Engineer: The target is a histidine kinase from Actinomycetes: MDRVAVGRVFIVDDSEPFRAVARALLESGGYQVVGDAGTGAEALAGVPEAGPDVVLLDIALPDMDGFSVCRALRRTAPDATVVFCSVRDAEHYGDAVERSSAAGFLPKSTLSAAALALIVARRAERR

The starting design is a 64-residue minibinder: SEAKRRAQLRALEILAPYLLPEEKPIHERYKAMLRAYEPFTPAEEEALEAFLQKVIARHKYARQ

Predicted complex (target, then binder):
Amino acid sequence: MDRVAVGRVFIVDDSEPFRAVARALLESGGYQVVGDAGTGAEALAGVPEAGPDVVLLDIALPDMDGFSVCRALRRTAPDATVVFCSVRDAEHYGDAVERSSAAGFLPKSTLSAAALALIVARRAERR
Amino acid sequence: SEAKRRAQLRALEILAPYLLPEEKPIHERYKAMLRAYEPFTPAEEEALEAFLQKVIARHKYARQ
Repeated sequence: MDRVAVGRVFIVDDSEPFRAVARALLESGGYQVVGDAGTGAEALAGVPEAGPDVVLLDIALPDMDGFSVCRALRRTAPDATVVFCSVRDAEHYGDAVERSSAAGFLPKSTLSAAALALIVARRAERR
Repeated sequence: SEAKRRAQLRALEILAPYLLPEEKPIHERYKAMLRAYEPFTPAEEEALEAFLQKVIARHKYARQ
């Protein structure tokens, strides 16, 4: 084991293939995936119960956008660090990611346990 | 760990419909190794992760 990315992760994305790959990549790097959801509503119900350290949150969900989920999670799971993910680059969203309370943004193409850990570590420094 | 092995195997199973024909032999090899509890070298682990990323990226990008 050459990575120290440890923590409990909840995955929110409407693509079952992506959720399965994300789980494999994150658990290979030392994360524990404690739940997942295919919709914003499922995430709002499931994240507080699972108590994750990190929520990997797709911006495009079938029932609501990820920014709305992030705002709601600030109230119901304030200890969880939110990291957005998207098939689009961050520039597509203008300054919406920066205006959010999320720790950062990961293009889906660059998802790895190491990349997620860097974002989480950067957030801890700003605290 | 067992959770990592299950997650890798499940990901491979779910990705089966999205494979290019030339990817089918290595995909079957990875599933066989995981089912048999064969140890992966670090290079093989990296290759499996790269394979998963390649297939899912093609799937997600093709839908746009």

How does it sit?

Analyst: Every structure and outcome here is computed, and none is measured. The binder's first and third helices lie against a target helix carrying Pro17, Phe18, Val21 and Leu25. The third also reaches target loops around Asp13 and Lys108.

Engineer: In the binder's first helix, Ala7 rests against target Arg23 and Ala24. In the third, Lys60 forms a salt bridge with target Asp13, near Val87 and Lys108. Could alanine 7 to tyrosine with lysine 60 to threonine weaken the interaction?

Analyst: Yes, it is predicted to weaken it greatly. The pose changes, putting Tyr7 against target Leu25, Lys108 and Ser109, while Thr60 only grazes Asp14. Tyrosine may be too bulky for the original site, though neither substitution is isolated.

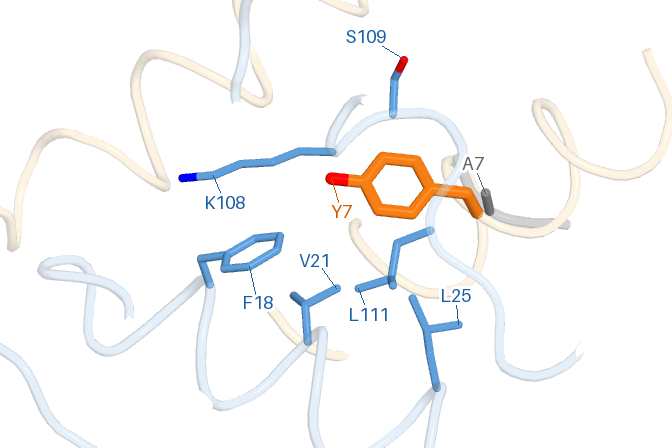
Alanine 7 to tyrosine, with the old binder laid onto the new pose, shows the old side chain in gray, the new in orange, and target residues including Leu25, Lys108 and Ser109 in blue. Dashes in these pictures mark polar contacts in a single prediction; the text goes by what most predictions agree on, which may be fewer bonds.

Engineer: In the third helix, Ile56 touches target Pro17, Phe18 and Val21, while Ala57 has no stable partner. Is isoleucine 56 to valine with alanine 57 to methionine an upgrade over the start?

Analyst: Yes, a large predicted upgrade, and both carry forward. Val56 keeps those contacts, and Met57 reaches target Lys108 and Ser109. Binder Gln53 leaves target Leu25 and Leu111 to hydrogen-bond with the backbone of Lys108 and Ser109. Better coverage of that loop plausibly helps, but the credit belongs to the pair.

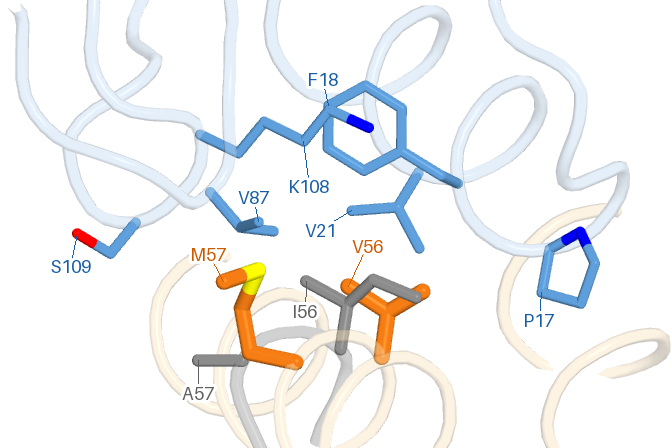
Isoleucine 56 to valine and alanine 57 to methionine appear beside target Pro17, Phe18, Val21, Lys108 and Ser109.

Engineer: So if I introduce methionine 57 to arginine, where it meets target Lys108 and Ser109, does binding go down?

Analyst: Yes, predicted binding drops. Arg57 retains only Ser109, and binder Gln53 returns to its earlier contacts. A positive charge probably suits the space beside target Lys108 less than methionine's neutral chain.

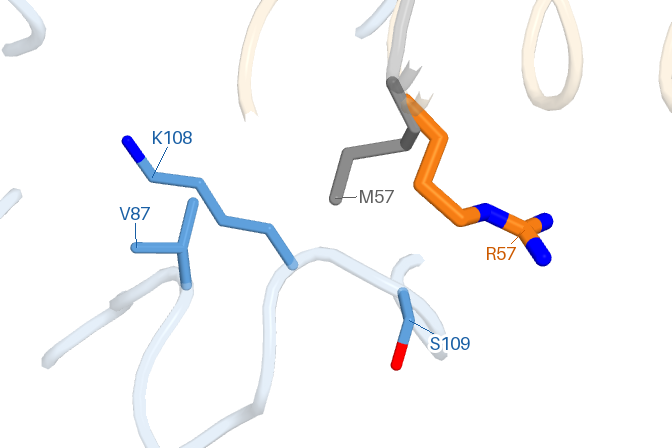
Methionine 57 to arginine is shown with target Val87, Lys108 and Ser109.

Engineer: Lys4 in the first helix touches target Ser28, and terminal Gln64 brushes target Val87. Would you expect lysine 4 to isoleucine with glutamine 64 to alanine to help?

Analyst: No, modelled engagement seems unaffected. Ile4 touches target Glu27 and Ser28, Ala64 makes no lasting contact, and binder Glu49 loses its hydrogen bond to Ser28. These outer positions appear tolerant.

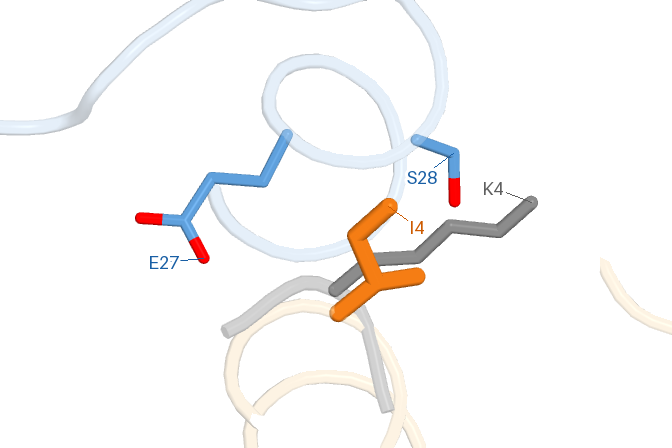
Lysine 4 to isoleucine appears beside target Glu27 and Ser28.

Engineer: I need something at least as good as the best design so far. Glu49 in the third helix touches target Leu25 and hydrogen-bonds to Ser28. Does glutamate 49 to leucine clear that bar?

Analyst: Yes, it is predicted to surpass it, so Leu49 stays. It packs against both residues, and binder Gln53 adds a hydrogen bond to the target's Leu111 backbone. Nonpolar packing beside Leu25 probably outweighs the lost bond to Ser28.

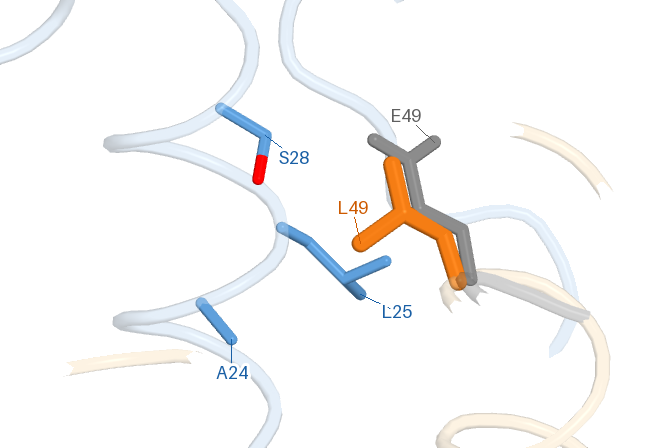
Glutamate 49 to leucine is shown with target Ala24, Leu25 and Ser28.

Engineer: Val56 sits against target Pro17, Phe18 and Val21. Could valine 56 to glycine weaken the interaction?

Analyst: Yes, the predicted loss is large. Gly56 only skims Val21, although binder Met57 now touches target Phe18. Removing the side chain likely leaves a gap over this hydrophobic patch, and glycine may also destabilize the helix.

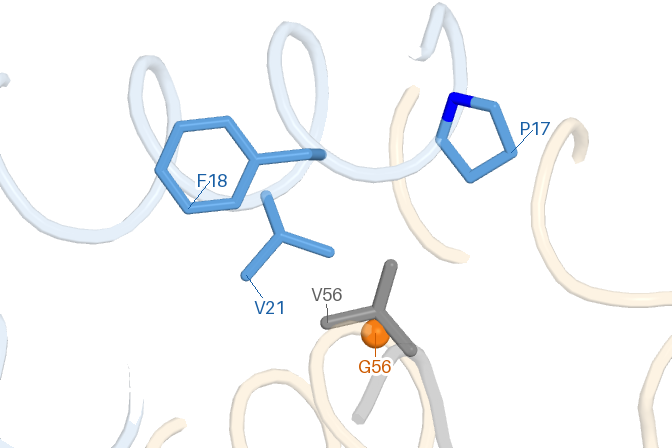
Valine 56 to glycine appears with target Pro17, Phe18 and Val21.

Engineer: Ile14 in the first helix meets target Glu16 and Pro17, adjoining the patch under Val56. Is isoleucine 14 to glutamine with valine 56 to lysine an upgrade?

Analyst: No, it's a steep predicted downgrade. The variant cannot be placed reliably, so its contacts are unknown. Putting polar and charged groups over a nonpolar surface is a plausible cause, but their shares can't be separated.

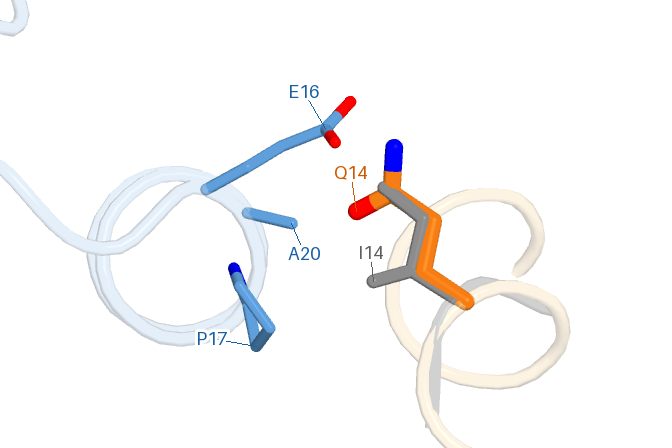
Isoleucine 14 to glutamine, with the variant laid onto the earlier design's pose, appears beside target Glu16, Pro17 and Ala20.

Engineer: Gln53 in the third helix hydrogen-bonds to the target backbone at Lys108, Ser109 and Leu111. If I introduce glutamine 53 to arginine, does binding go down?

Analyst: No, predicted binding holds steady. Arg53 keeps only the Leu111 bond, so the contacts don't explain the tie. Gln53 stays.

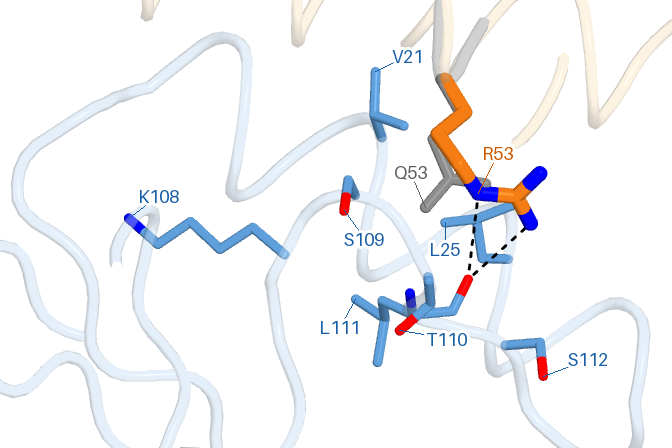
Glutamine 53 to arginine is shown with target Leu25, Lys108, Ser109 and Leu111.

Engineer: Ala3 in the first helix grazes target Glu27, and Leu49 covers target Leu25 and Ser28. Would alanine 3 to lysine with leucine 49 to aspartate help engagement?

Analyst: No, the pair is expected to hinder it. Lys3 only brushes target Glu27 and Gln32. Asp49 touches Leu25 and hydrogen-bonds to Ser28, while binder Gln8 loses its own bond to that serine. This fits a preference for leucine over an acid at 49, though Lys3 may contribute.

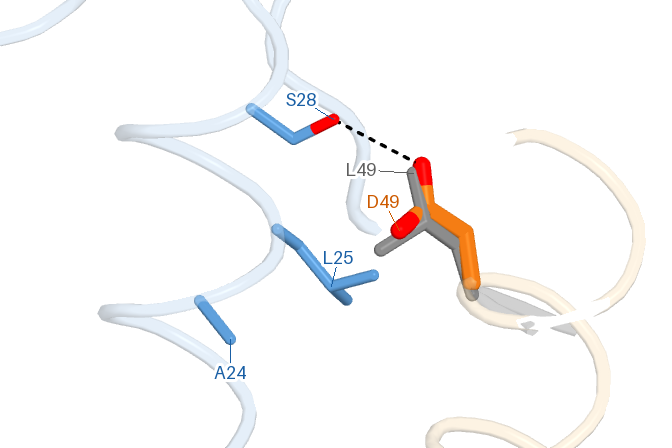
Leucine 49 to aspartate appears beside target Ala24, Leu25 and Ser28.

Engineer: Back at Val56, over target Pro17, Phe18 and Val21, does valine 56 to leucine at least equal the best design so far?

Analyst: Yes, it matches it in the predictions, without replacing it. Leu56 touches the same residues, and binder Ile14 picks up target Ala20. The patch seems to accept either branched aliphatic side chain.

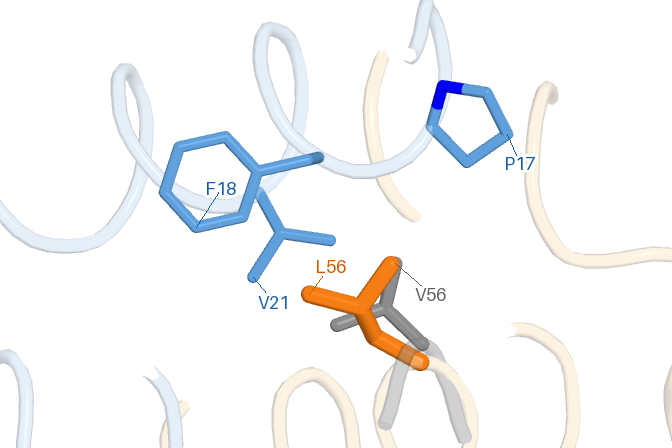
Valine 56 to leucine is shown with target Pro17, Phe18 and Val21.

Engineer: Tyr18 in the binder's first helix leans on target Pro17. Could tyrosine 18 to valine weaken the interaction?

Analyst: Unlikely; it is predicted to stay similar. Val18 has no persistent target contact, suggesting the ring adds little.

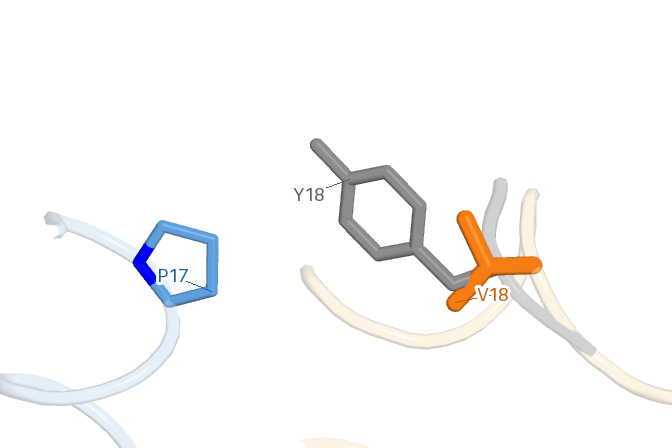
Tyrosine 18 to valine appears with target Pro17.

Engineer: With Tyr18 still on target Pro17, and Leu49 on target Leu25 and Ser28, is tyrosine 18 to phenylalanine plus leucine 49 to valine an upgrade?

Analyst: No, it's a computed downgrade. The new phenylalanine keeps Pro17, but Val49 reaches only Leu25. Since binder position 18 tolerates losing its ring, the shorter side chain at 49 is the likelier cause, though it isn't tested alone.

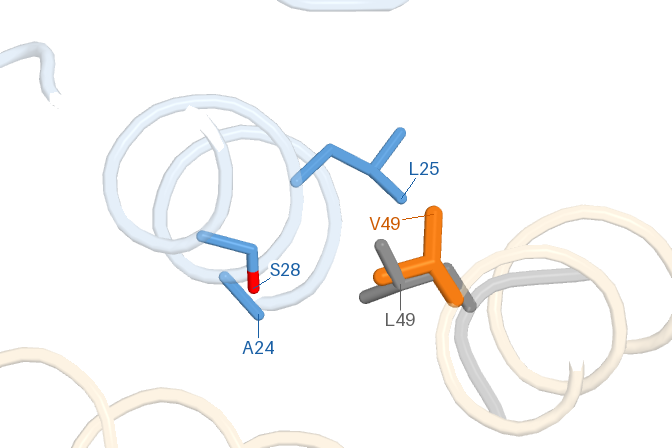
Leucine 49 to valine is shown with target Ala24, Leu25 and Ser28.

Engineer: Ala7 faces target Arg23 and Ala24, and Val56 covers the hydrophobic patch. If I introduce alanine 7 to aspartate and valine 56 to phenylalanine, does binding go down?

Analyst: Yes, predicted binding drops sharply. Asp7 touches target Arg23 but also the similarly negative Glu27. Phe56 keeps target Pro17 and Phe18 while trading Val21 for Lys108. Charge repulsion, an oversized ring or both could be responsible.

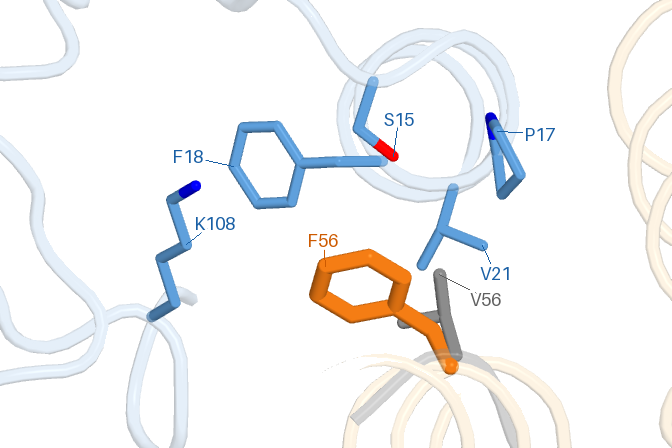
Valine 56 to phenylalanine appears with target Pro17, Phe18, Val21 and Lys108.

Engineer: Take Ala7 again, on target Arg23 and Ala24, and Leu52 in the third helix, on target Val21. Would you expect alanine 7 to isoleucine with leucine 52 to methionine to help?

Analyst: No, it is predicted to hinder engagement. Ile7 adds target Glu27 and Met52 keeps Val21, but binder Arg10 loses its salt bridge to target Glu16, and binder Ala11 loses Val21. Extra bulk at 7 may nudge the first helix away, although methionine could share the blame.

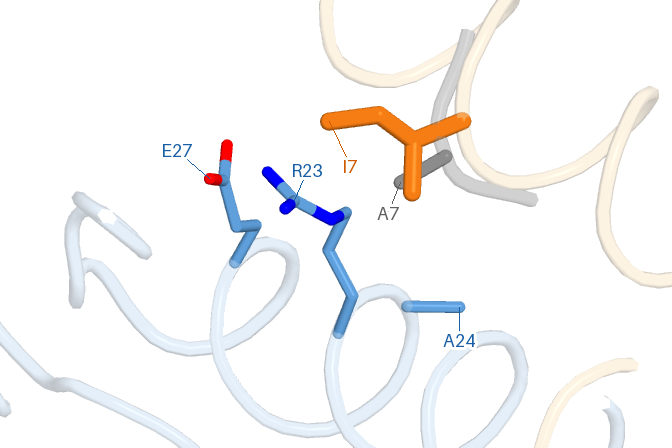
Alanine 7 to isoleucine is shown with target Arg23, Ala24 and Glu27.

Engineer: His59 in the third helix makes no consistent target contact. Does histidine 59 to tryptophan keep up with the best design so far?

Analyst: Yes, it's a predicted match, and histidine stays. Trp59 reaches target Pro17, but further packing there apparently adds little.

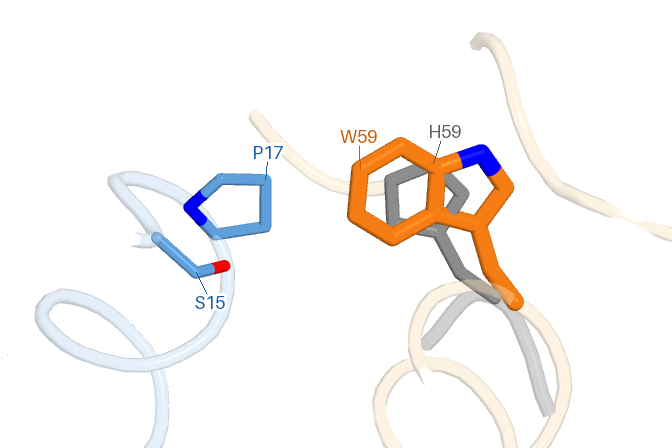
Histidine 59 to tryptophan appears beside target Ser15 and Pro17.

Engineer: In the best design so far, Lys60 only grazes target Ser15. Could lysine 60 to glutamate weaken the interaction?

Analyst: Unlikely; it is predicted to strengthen it, and Glu60 carries forward. It forms a salt bridge with target Lys108, hydrogen-bonds to Ser15 and packs against the target's Phe18. Binder Ile14 and His59 also gain target Ala20 and Pro17, respectively. These gains seem to outweigh the nearby negative charge of target Asp13.

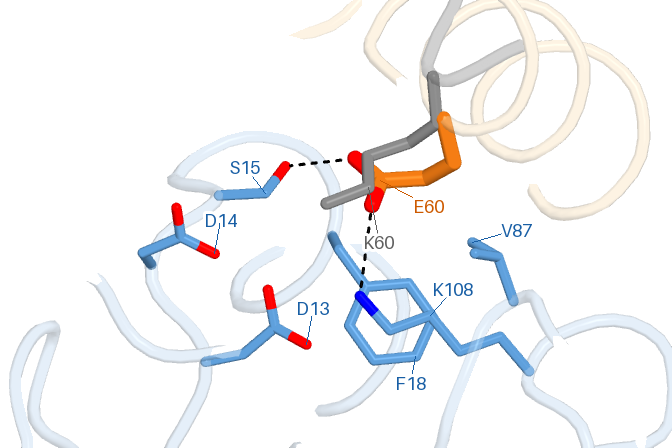
Lysine 60 to glutamate is shown with target Asp13, Ser15, Phe18 and Lys108.

Engineer: Binder Tyr18 still rests on target Pro17. Is tyrosine 18 to leucine an upgrade?

Analyst: No, it's a sideways move in the predictions. Leu18 keeps the contact, again suggesting that this position doesn't need an aromatic ring.

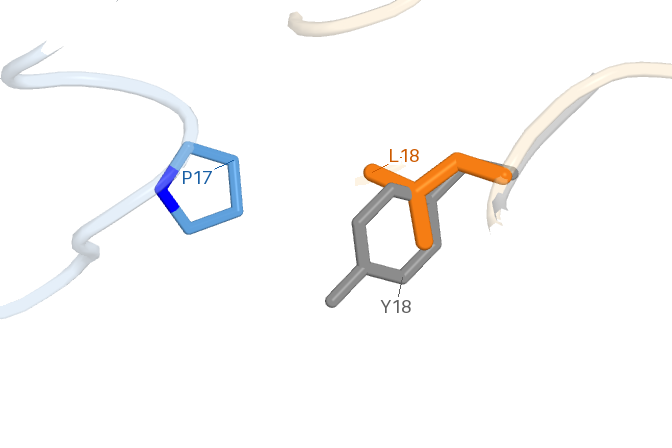
Tyrosine 18 to leucine appears beside target Pro17.

Engineer: Gln53 bonds to the target backbone at Lys108, Ser109 and Leu111. Arg63, ending the third helix, forms a salt bridge with target Asp14 near the positive Lys108. If I introduce glutamine 53 to arginine and arginine 63 to alanine, does binding go down?

Analyst: No, modelled binding holds steady. Arg53 keeps just the Leu111 bond, and Ala63 has no regular partner. Losing the salt bridge may be offset by relieving repulsion from Lys108.

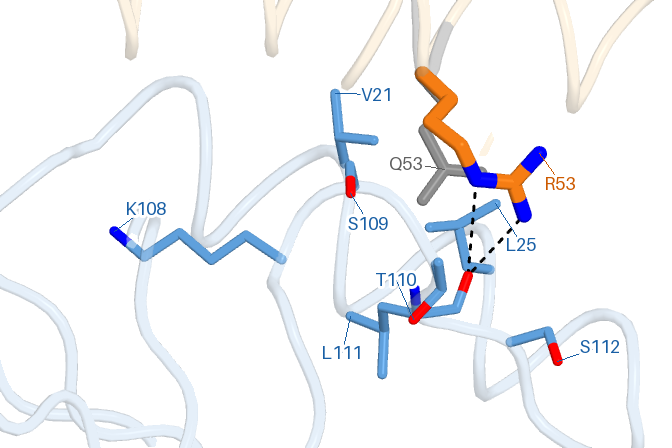
Glutamine 53 to arginine appears with target Leu25, Lys108, Ser109 and Leu111.

Engineer: Which variant ranks best overall?

Analyst: The one combining glutamate 49 to leucine, isoleucine 56 to valine, alanine 57 to methionine and lysine 60 to glutamate. Its predicted binding is far better than the start's, and its interface is modelled with confidence.

Its sequence is: SEAKRRAQLRALEILAPYLLPEEKPIHERYKAMLRAYEPFTPAEEEALLAFLQKVVMRHEYARQ

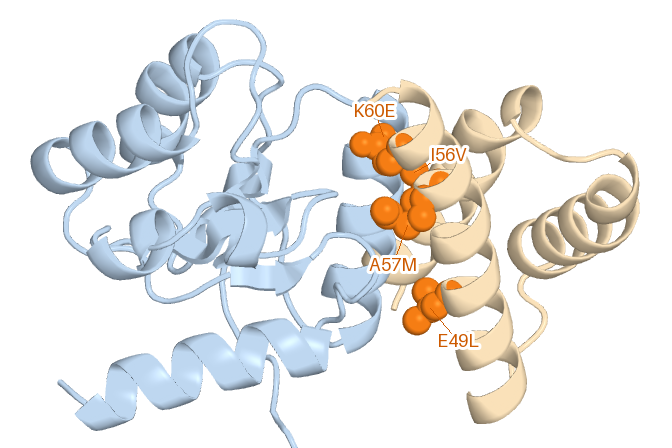
The whole final complex shows the target in pale blue and the binder in pale orange, with side chains that differ from the start as orange spheres.

Engineer: What does this target want from a binder?

Analyst: The predictions favor nonpolar cover along the target helix: valine or leucine at binder position 56 over Pro17, Phe18 and Val21, supported by binder Ala11, Ile14, Leu15 and Leu52, with leucine at 49 against target Leu25. Beside target Lys108, they favor methionine over arginine at 57 and glutamate over lysine at 60. Glutamine or arginine at 53 can bond to that loop's backbone.

The best design also keeps a small Ala7 and the polar links from binder Gln8 and Arg10 to target Ser28 and Glu16. Binder positions 4, 18, 59, 63 and 64 tolerate the substitutions tried. The predictions argue against glycine at 56 and, less certainly because the changes come in pairs, against bulk or negative charge at 7, glutamine at 14, aspartate or valine at 49, and lysine or phenylalanine at 56.